The binder, an antibody Fv, covers a patch of strands on a DUF3055 family protein from Acinetobacter, together with neighbouring loops and the edge of a helix. All structures and binding outcomes here are predicted rather than measured.

Target: MNFFKENEEHILLYSKISYFDKTAYLHLLFLKGELTFKSTDLISVSYEQIYLLKENKNMAIQIDPSSEKEIHNLQLLFKEAVNYESTC

Starting binder: VH: QVELVQSGAEVKKPGESLKISCKGSGYTLTNNNIGWVRQAPGKGLEWMGIIFPDYSYTRYSPSFQGQVTISADKSISTAYLQWSSLKASDTAMYYCATEDGIFHLLAYWGQGTLVTVSS VL: DIALTQPASVSGSPGQSITISCTGTSSDVDGLDDVSWYQQHPGKAPKLMIYDVSKRSSGVSNRFSGSKSGNTASLTISGLQAEDEADYYCSSLDFVNLRTVFGGGTKLTVL

Computed backbone of the complex, before any changes:
Amino acid sequence: MNFFKENEEHILLYSKISYFDKTAYLHLLFLKGELTFKSTDLISVSYEQIYLLKENKNMAIQIDPSSEKEIHNLQLLFKEAVNYESTC
Amino acid sequence: QVELVQSGAEVKKPGESLKISCKGSGYTLTNNNIGWVRQAPGKGLEWMGIIFPDYSYTRYSPSFQGQVTISADKSISTAYLQWSSLKASDTAMYYCATEDGIFHLLAYWGQGTLVTVSS
Amino acid sequence: DIALTQPASVSGSPGQSITISCTGTSSDVDGLDDVSWYQQHPGKAPKLMIYDVSKRSSGVSNRFSGSKSGNTASLTISGLQAEDEADYYCSSLDFVNLRTVFGGGTKLTVL
């Protein structure tokens, strides 16, 4: 999280989903760092930013335009996570 | 449709340099990352590394760091694997592979390039 | 570091079901939820069969299924056929190190 407090645009390299104890988790690997959070903490994903709840505080991560492909993948994973948790 | 076509088989001597290629058709390099996988004769698959052509960013397996160079030329949709000085132990089949769409999988594989290094 | 352990070989008769195991060394929240399975016939490139534990790649027969329990993923082939004789590899991403890991491979023999 320390690398995401600035107005710096971040390059998202990979995203993935995992499941533990009936909870879906999203894992983000940025060029400069990583972030893991419960899917229910994700508020919104756009090509400009990822907006999420962390430790009861809203956090915005600005996204480098070159990450469009991986942001699209993250949007698909978020949809998968919502579907998973709606059936638990 | 994603297709990866690799350069032809190579017979080399120890100490020689070599650069092999992996050319994608369609949207392969502009939409995908390219990984390289080694398979020594009769052995299993070994991941060597990956290139993110959009960032000119390369990650290597520790076993191959400093042993090979992975590069790409986006203008011709081609990734490369390169040795500055071949060893007999470099004798293997080399595959390139990538994913169309979701970037976590090696869904599309080249046909392989056999590299034989002998005295 | 993640390591994936597979049996060296398994065998079965036509029509039977067989299971190939893949056991990881990690048990954190990113466990084996990204496990994929590859089939390789002699002289051919590997072919992706199963991804994300249980999802079949396009064109893959429903005789192939994947599952996991704890830190062990499994590939099950039902209605075993002669063309299923091949080497099978599991794979997972070491996400933090951005490194793909393969299991050692399993030779399936159809008797």

Numbering is sequential along each chain and follows no antibody scheme. Each mutant is compared with the parent sequence, the best design so far.

The first mutant has leucine in place of heavy-chain Asn33 and lysine in place of heavy-chain Ile50. Neither original residue steadily touches the target. The pair merits a look because it is predicted to impair binding. No reliable binding mode emerges, and direct contacts do not explain why. The parent sequence stays.

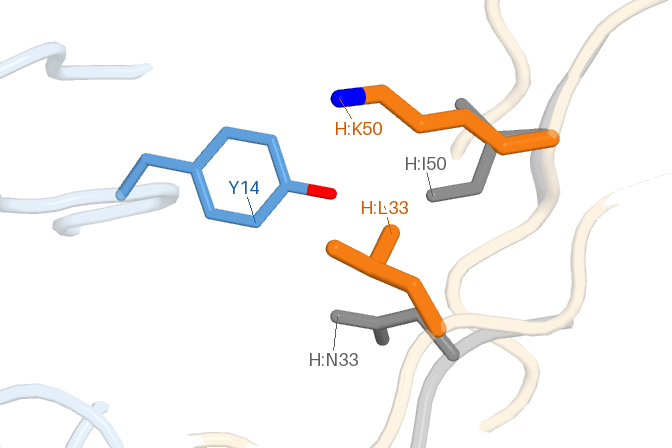
Lysine in place of heavy-chain Ile50 and leucine in place of heavy-chain Asn33 are overlaid on the parent pose by target Tyr14, with old side chains gray, new ones orange and target residues blue. The close-ups each come from a single predicted structure, whose polar contacts are dashed; the discussion ignores those that don't recur across predictions.

Next come tyrosine in place of heavy-chain His104, which rests against target Tyr14, and isoleucine in place of light-chain Asp33, which touches target Ser18 and hydrogen-bonds to the Tyr19 backbone. Once both are made, the binder is expected to bind more loosely, so neither is kept. Its placement is uncertain; crowding at Tyr14 or the lost hydrogen bond may be responsible.

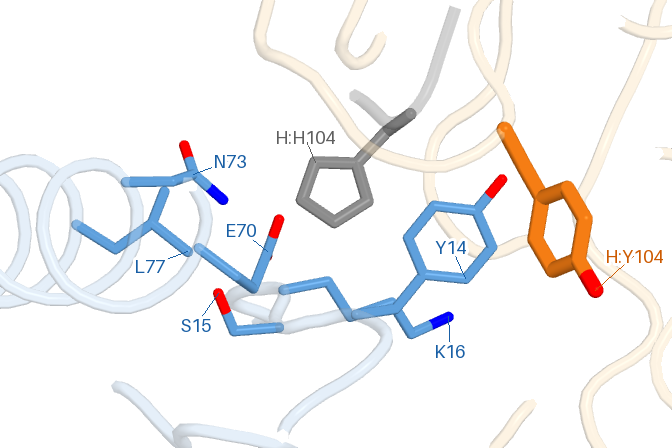
Tyrosine in place of heavy-chain His104 is overlaid on the parent pose by target Tyr14, Glu70 and Asn73.

Isoleucine in place of light-chain Asp33 is then paired with tryptophan in place of heavy-chain Asn32, which only grazes target Lys69. Given these swaps, predicted binding drops, and both are discarded. New contacts cannot be assigned, but the bulky indole may fit poorly, and isoleucine's side chain cannot hydrogen-bond.

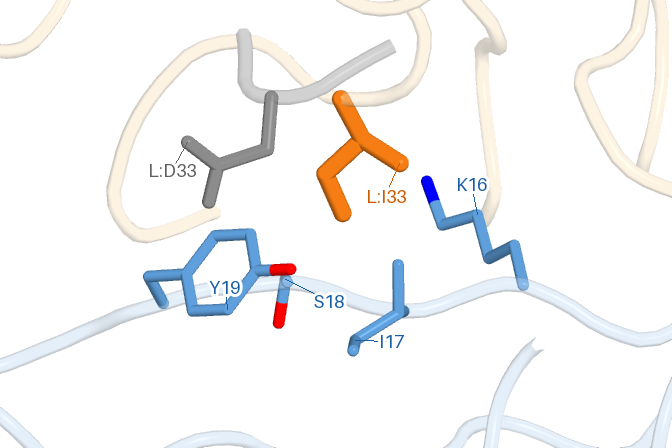
Isoleucine in place of light-chain Asp33 is overlaid on the parent pose by target Ser18 and Tyr19.

Another mutant has valine in place of heavy-chain Ile102, which leans on target Asn73, and tyrosine in place of light-chain Phe95, which spans target Tyr14 to Lys16 and His27 to Leu29. Computationally, it binds less well than the parent sequence, which stands. Its geometry is unresolved. Valine may fall short of the helix, or the added hydroxyl may suit the strand surface poorly.

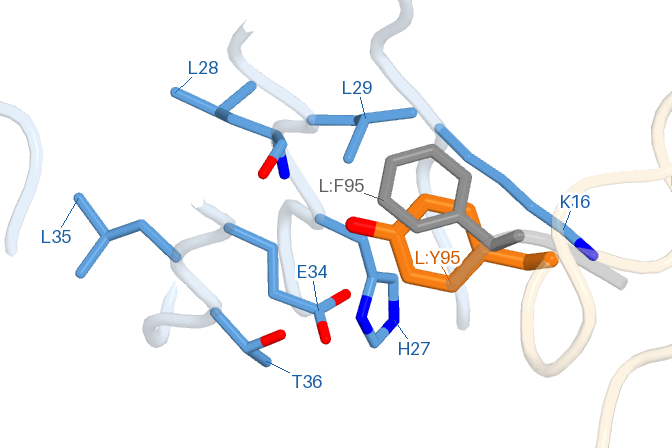
Tyrosine in place of light-chain Phe95 is shown with target Lys16, His27, Leu29 and Glu34.

Leucine in place of heavy-chain Phe103, whose backbone hydrogen-bonds to target Tyr14, accompanies glycine in place of light-chain Asp33, beside target Ser18. The combination appears detrimental to predicted binding and is dropped. No dependable complex results; a smaller side chain and a flexible glycine could each unsettle a contact loop.

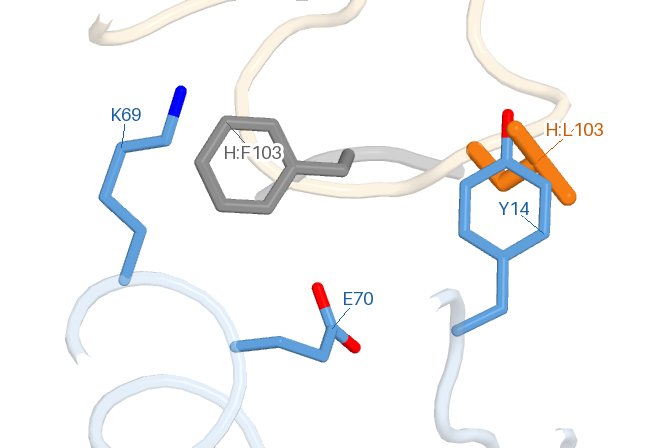
Leucine in place of heavy-chain Phe103 is overlaid on the parent pose by target Tyr14, Lys69 and Glu70.

The next mutant has leucine in place of heavy-chain Ile50, which lacks steady target contact, and glutamate in place of light-chain Asp34, which forms a salt bridge with target Lys16. It is of interest because modelled binding suffers although the charge is preserved, and it is set aside. Its contacts are uncertain, but glutamate's extra length or altered packing within the antibody could matter.

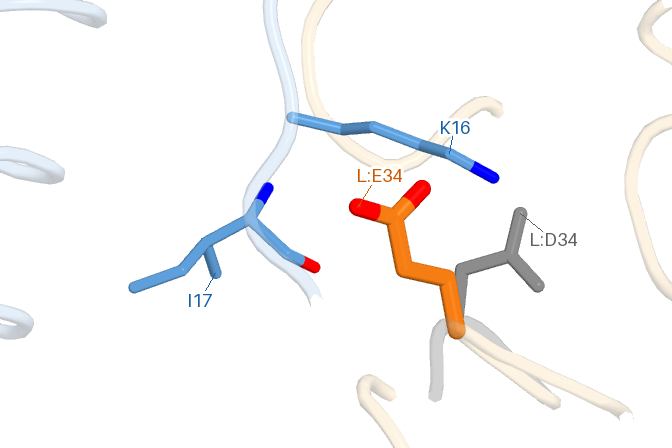
Glutamate in place of light-chain Asp34 is overlaid on the parent pose by target Lys16 and Ile17.

Isoleucine in place of light-chain Asp33 returns with histidine in place of light-chain Phe95, changing the contacts at target Ser18 and across the strands. Once these are introduced, the predicted grip loosens, and the parent sequence remains. The model cannot place this mutant firmly. Besides the missing aspartate, a smaller, more polar ring may cover the strands less well.

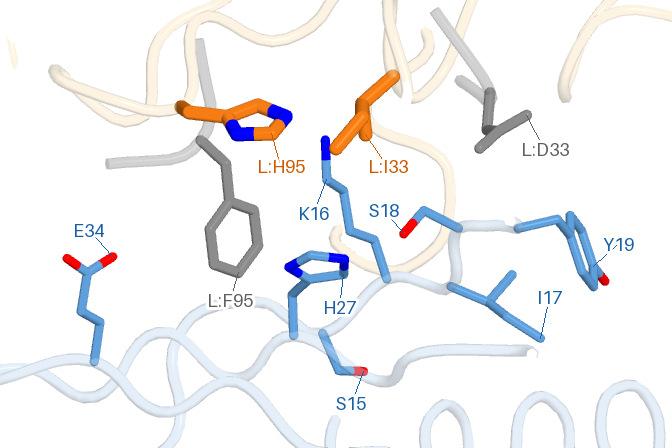
Histidine in place of light-chain Phe95 and isoleucine in place of light-chain Asp33 are overlaid on the parent pose by target Lys16, Ser18 and His27.

Tryptophan in place of heavy-chain Phe52, which lies against target Leu13, comes with valine in place of light-chain Asp33, the partner of target Tyr19. With this pair, computed binding falls, and neither is retained. No clear arrangement emerges. Tryptophan may be too large, while valine, like isoleucine and glycine, offers no side-chain hydrogen bond.

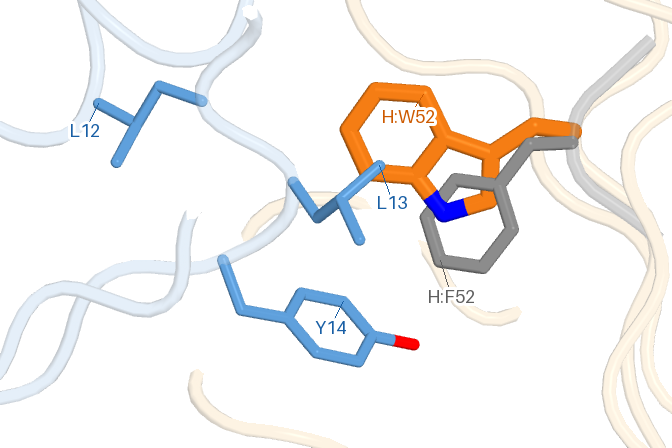
Tryptophan in place of heavy-chain Phe52 is overlaid on the parent pose by target Leu12, Leu13 and Tyr14.

Leucine in place of the noncontacting heavy-chain Ile50 now joins tyrosine in place of the strand-covering light-chain Phe95. In the computation, this binder compares unfavorably with the parent sequence and is left behind. Its docking is unreliable. A poorly accommodated hydroxyl would fit both Tyr95 mutants, although neither isolates that swap.

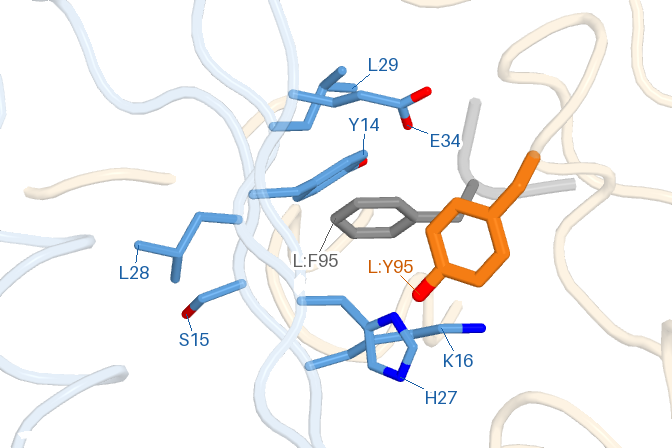
Tyrosine in place of light-chain Phe95 is overlaid on the parent pose by target Tyr14, His27 and Leu29.

In the third light-chain binding loop, one mutant has serine in place of Val96, which just brushes target Glu34, and tyrosine in place of Thr100, which has no steady target contact. The pair appears highly beneficial to predicted binding, and this mutant becomes the parent sequence. Ser96 hydrogen-bonds to Glu34, while Tyr100 lightly touches target Tyr14. Heavy-chain Glu99 now meets and hydrogen-bonds to Tyr14, and heavy-chain Ile102 reaches target Lys69. Lost are the heavy-chain Asn31 backbone bond to Lys69, the heavy-chain Tyr57 contact with target Leu13 and the light-chain Asp34 salt bridge. A hydroxyl plausibly suits the Glu34 carboxylate better than valine does, and the new ring may help organize the site around Tyr14, but the two contributions cannot be separated.

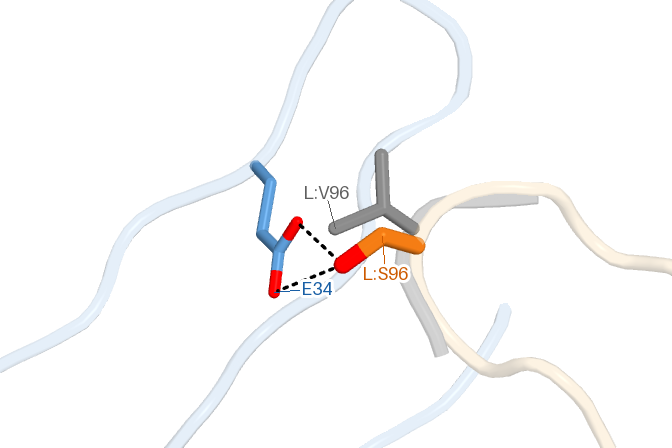
Serine in place of light-chain Val96 is shown with target Glu34.

Heavy-chain Tyr55 lies against target Ile11, Leu13 and Ser66 and hydrogen-bonds to the Ser66 backbone. Valine in its place is combined with aspartate in place of light-chain Phe95, whose contacts now include target Glu34. Once both are present, the binder is expected to hold far more loosely, and they are rejected. With no trustworthy structure, lost aromatic packing and repulsion from Glu34 remain plausible causes only.

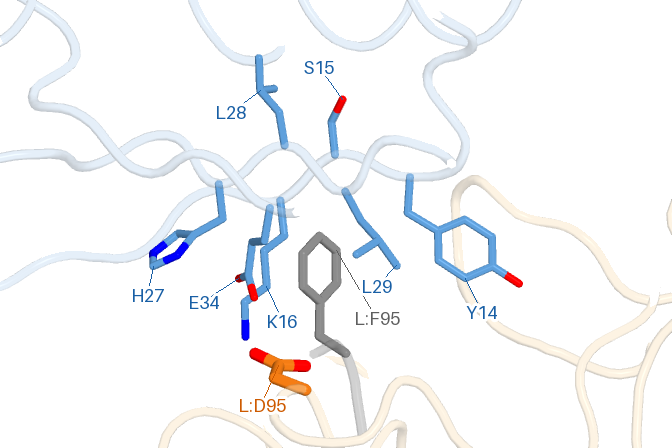
Aspartate in place of light-chain Phe95 is overlaid on the parent pose by target Tyr14, Lys16, Leu29 and Glu34.

Next are methionine in place of heavy-chain Tyr57, which contacts target Leu31, and phenylalanine in place of heavy-chain His104, against target Tyr14. Given these swaps, predicted binding drops sharply, so the parent sequence stays. The new contacts are undetermined. Flexible methionine may replace a flat ring poorly, or the site around Tyr14 may need histidine's polarity.

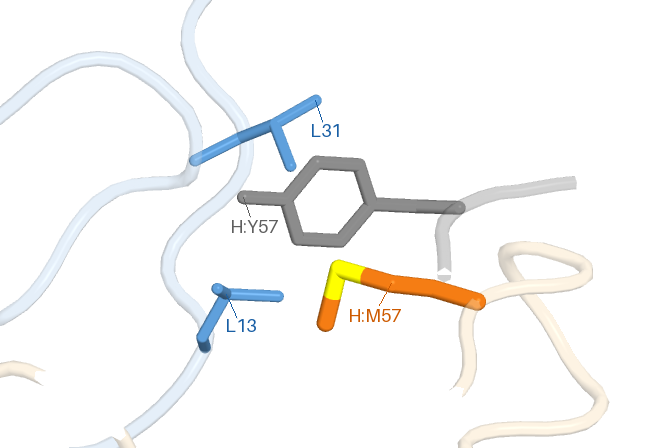
Methionine in place of heavy-chain Tyr57 is shown with target Leu13 and Leu31.

Valine in place of heavy-chain Tyr55, by target Ser66, recurs with tryptophan in place of light-chain Leu98, which touches target Tyr14 and Leu29. Computationally, this mutant fares far worse than the parent sequence and is not kept. It finds no convincing orientation. Valine lacks tyrosine's reach and hydroxyl, and tryptophan may overfill the space beside Leu29.

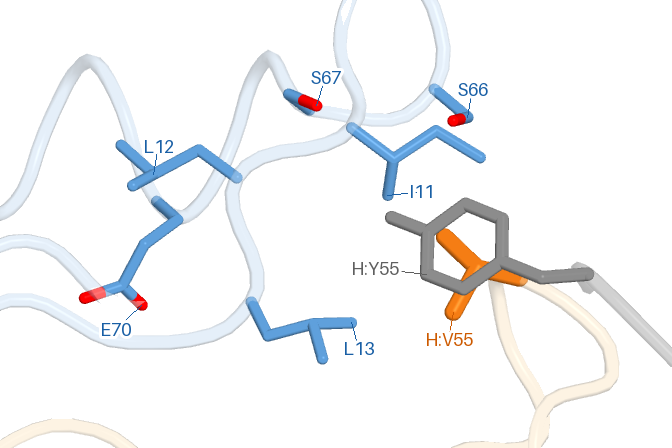
Valine in place of heavy-chain Tyr55 is shown with target Ile11, Leu13 and Ser66.

Serine in place of light-chain Asp30, which makes no steady target contact, accompanies isoleucine in place of light-chain Leu98, against target Tyr14 and Leu29. The pair appears beneficial to modelled binding and enters the parent sequence. Ile98 keeps both contacts, Ser30 gains none, and heavy-chain Tyr57 regains target Leu13. Different branching may refine the fit without adding bulk, though an indirect effect of removing the charge is also possible.

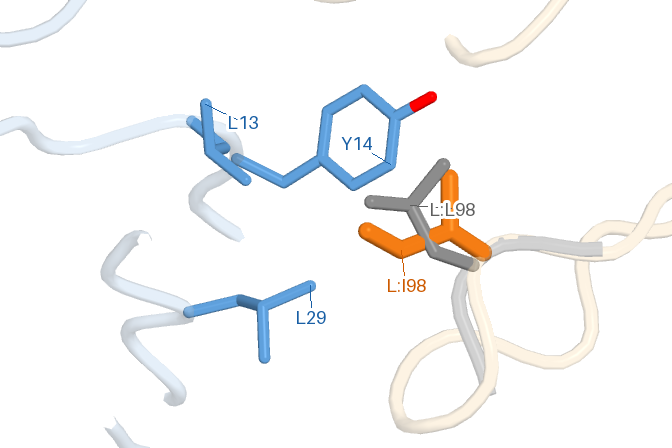
Isoleucine in place of light-chain Leu98 is shown with target Leu13, Tyr14 and Leu29.

Threonine in place of light-chain Asp33, which now only skims target Ser18, is paired with glycine in place of light-chain Phe95, across the strands. The pair deserves note because it is predicted to impair binding severely, and it is not carried forward. No bound arrangement is well supported. Removing the broadly contacting ring is the likelier cause, though it is not tested alone.

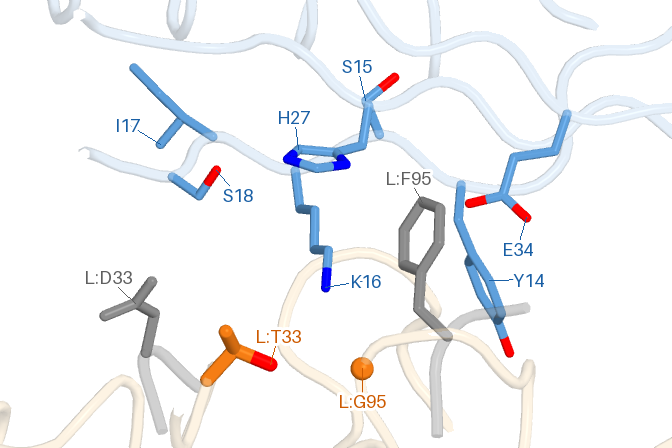
Glycine in place of light-chain Phe95 and threonine in place of light-chain Asp33 are overlaid on the parent pose by target Tyr14, Ser18 and His27.

The best design overall carries light-chain Ser30, Ser96, Ile98 and Tyr100, with the heavy chain unchanged. Its interface is modelled with confidence, and its predicted binding is far better than that of the starting binder.

Final binder: VH: QVELVQSGAEVKKPGESLKISCKGSGYTLTNNNIGWVRQAPGKGLEWMGIIFPDYSYTRYSPSFQGQVTISADKSISTAYLQWSSLKASDTAMYYCATEDGIFHLLAYWGQGTLVTVSS VL: DIALTQPASVSGSPGQSITISCTGTSSDVSGLDDVSWYQQHPGKAPKLMIYDVSKRSSGVSNRFSGSKSGNTASLTISGLQAEDEADYYCSSLDFSNIRYVFGGGTKLTVL

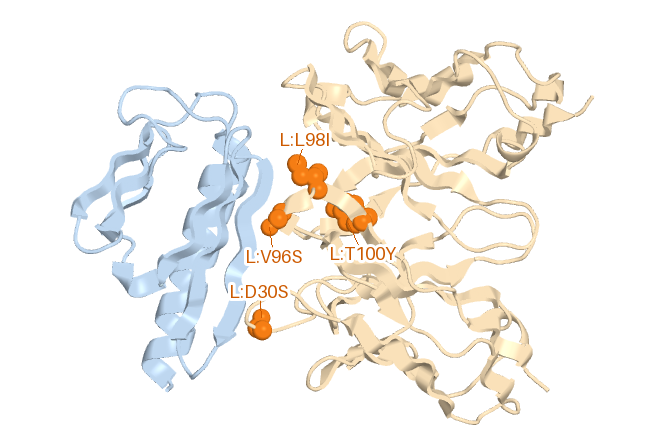
The final complex is shown with the target pale blue, the binder pale orange and side chains that differ from the start as orange spheres.

For this target, the predictions favor a binder that surrounds target Tyr14, using heavy-chain Phe52 and His104, light-chain Leu93, Phe95 and Ile98, and a hydrogen bond from heavy-chain Glu99. On the light chain, they favor phenylalanine at 95 across the strands, a small hydrogen-bond donor at 96 facing target Glu34, introduced together with tyrosine at 100, and a medium aliphatic residue at 98 against target Leu29; Val29 covers target Phe20. On the heavy chain, they favor keeping the aromatics at 52, 55 and 57 around target Leu13, and Ile102 against the helix at target Lys69 and Asn73. They argue against shrinking or adding polarity to light-chain Phe95, removing light-chain Asp33 or the rings at heavy-chain 55 and 57, and enlarging the residues that already press on target Tyr14. Because every swap comes with a partner, each single-position preference remains an inference.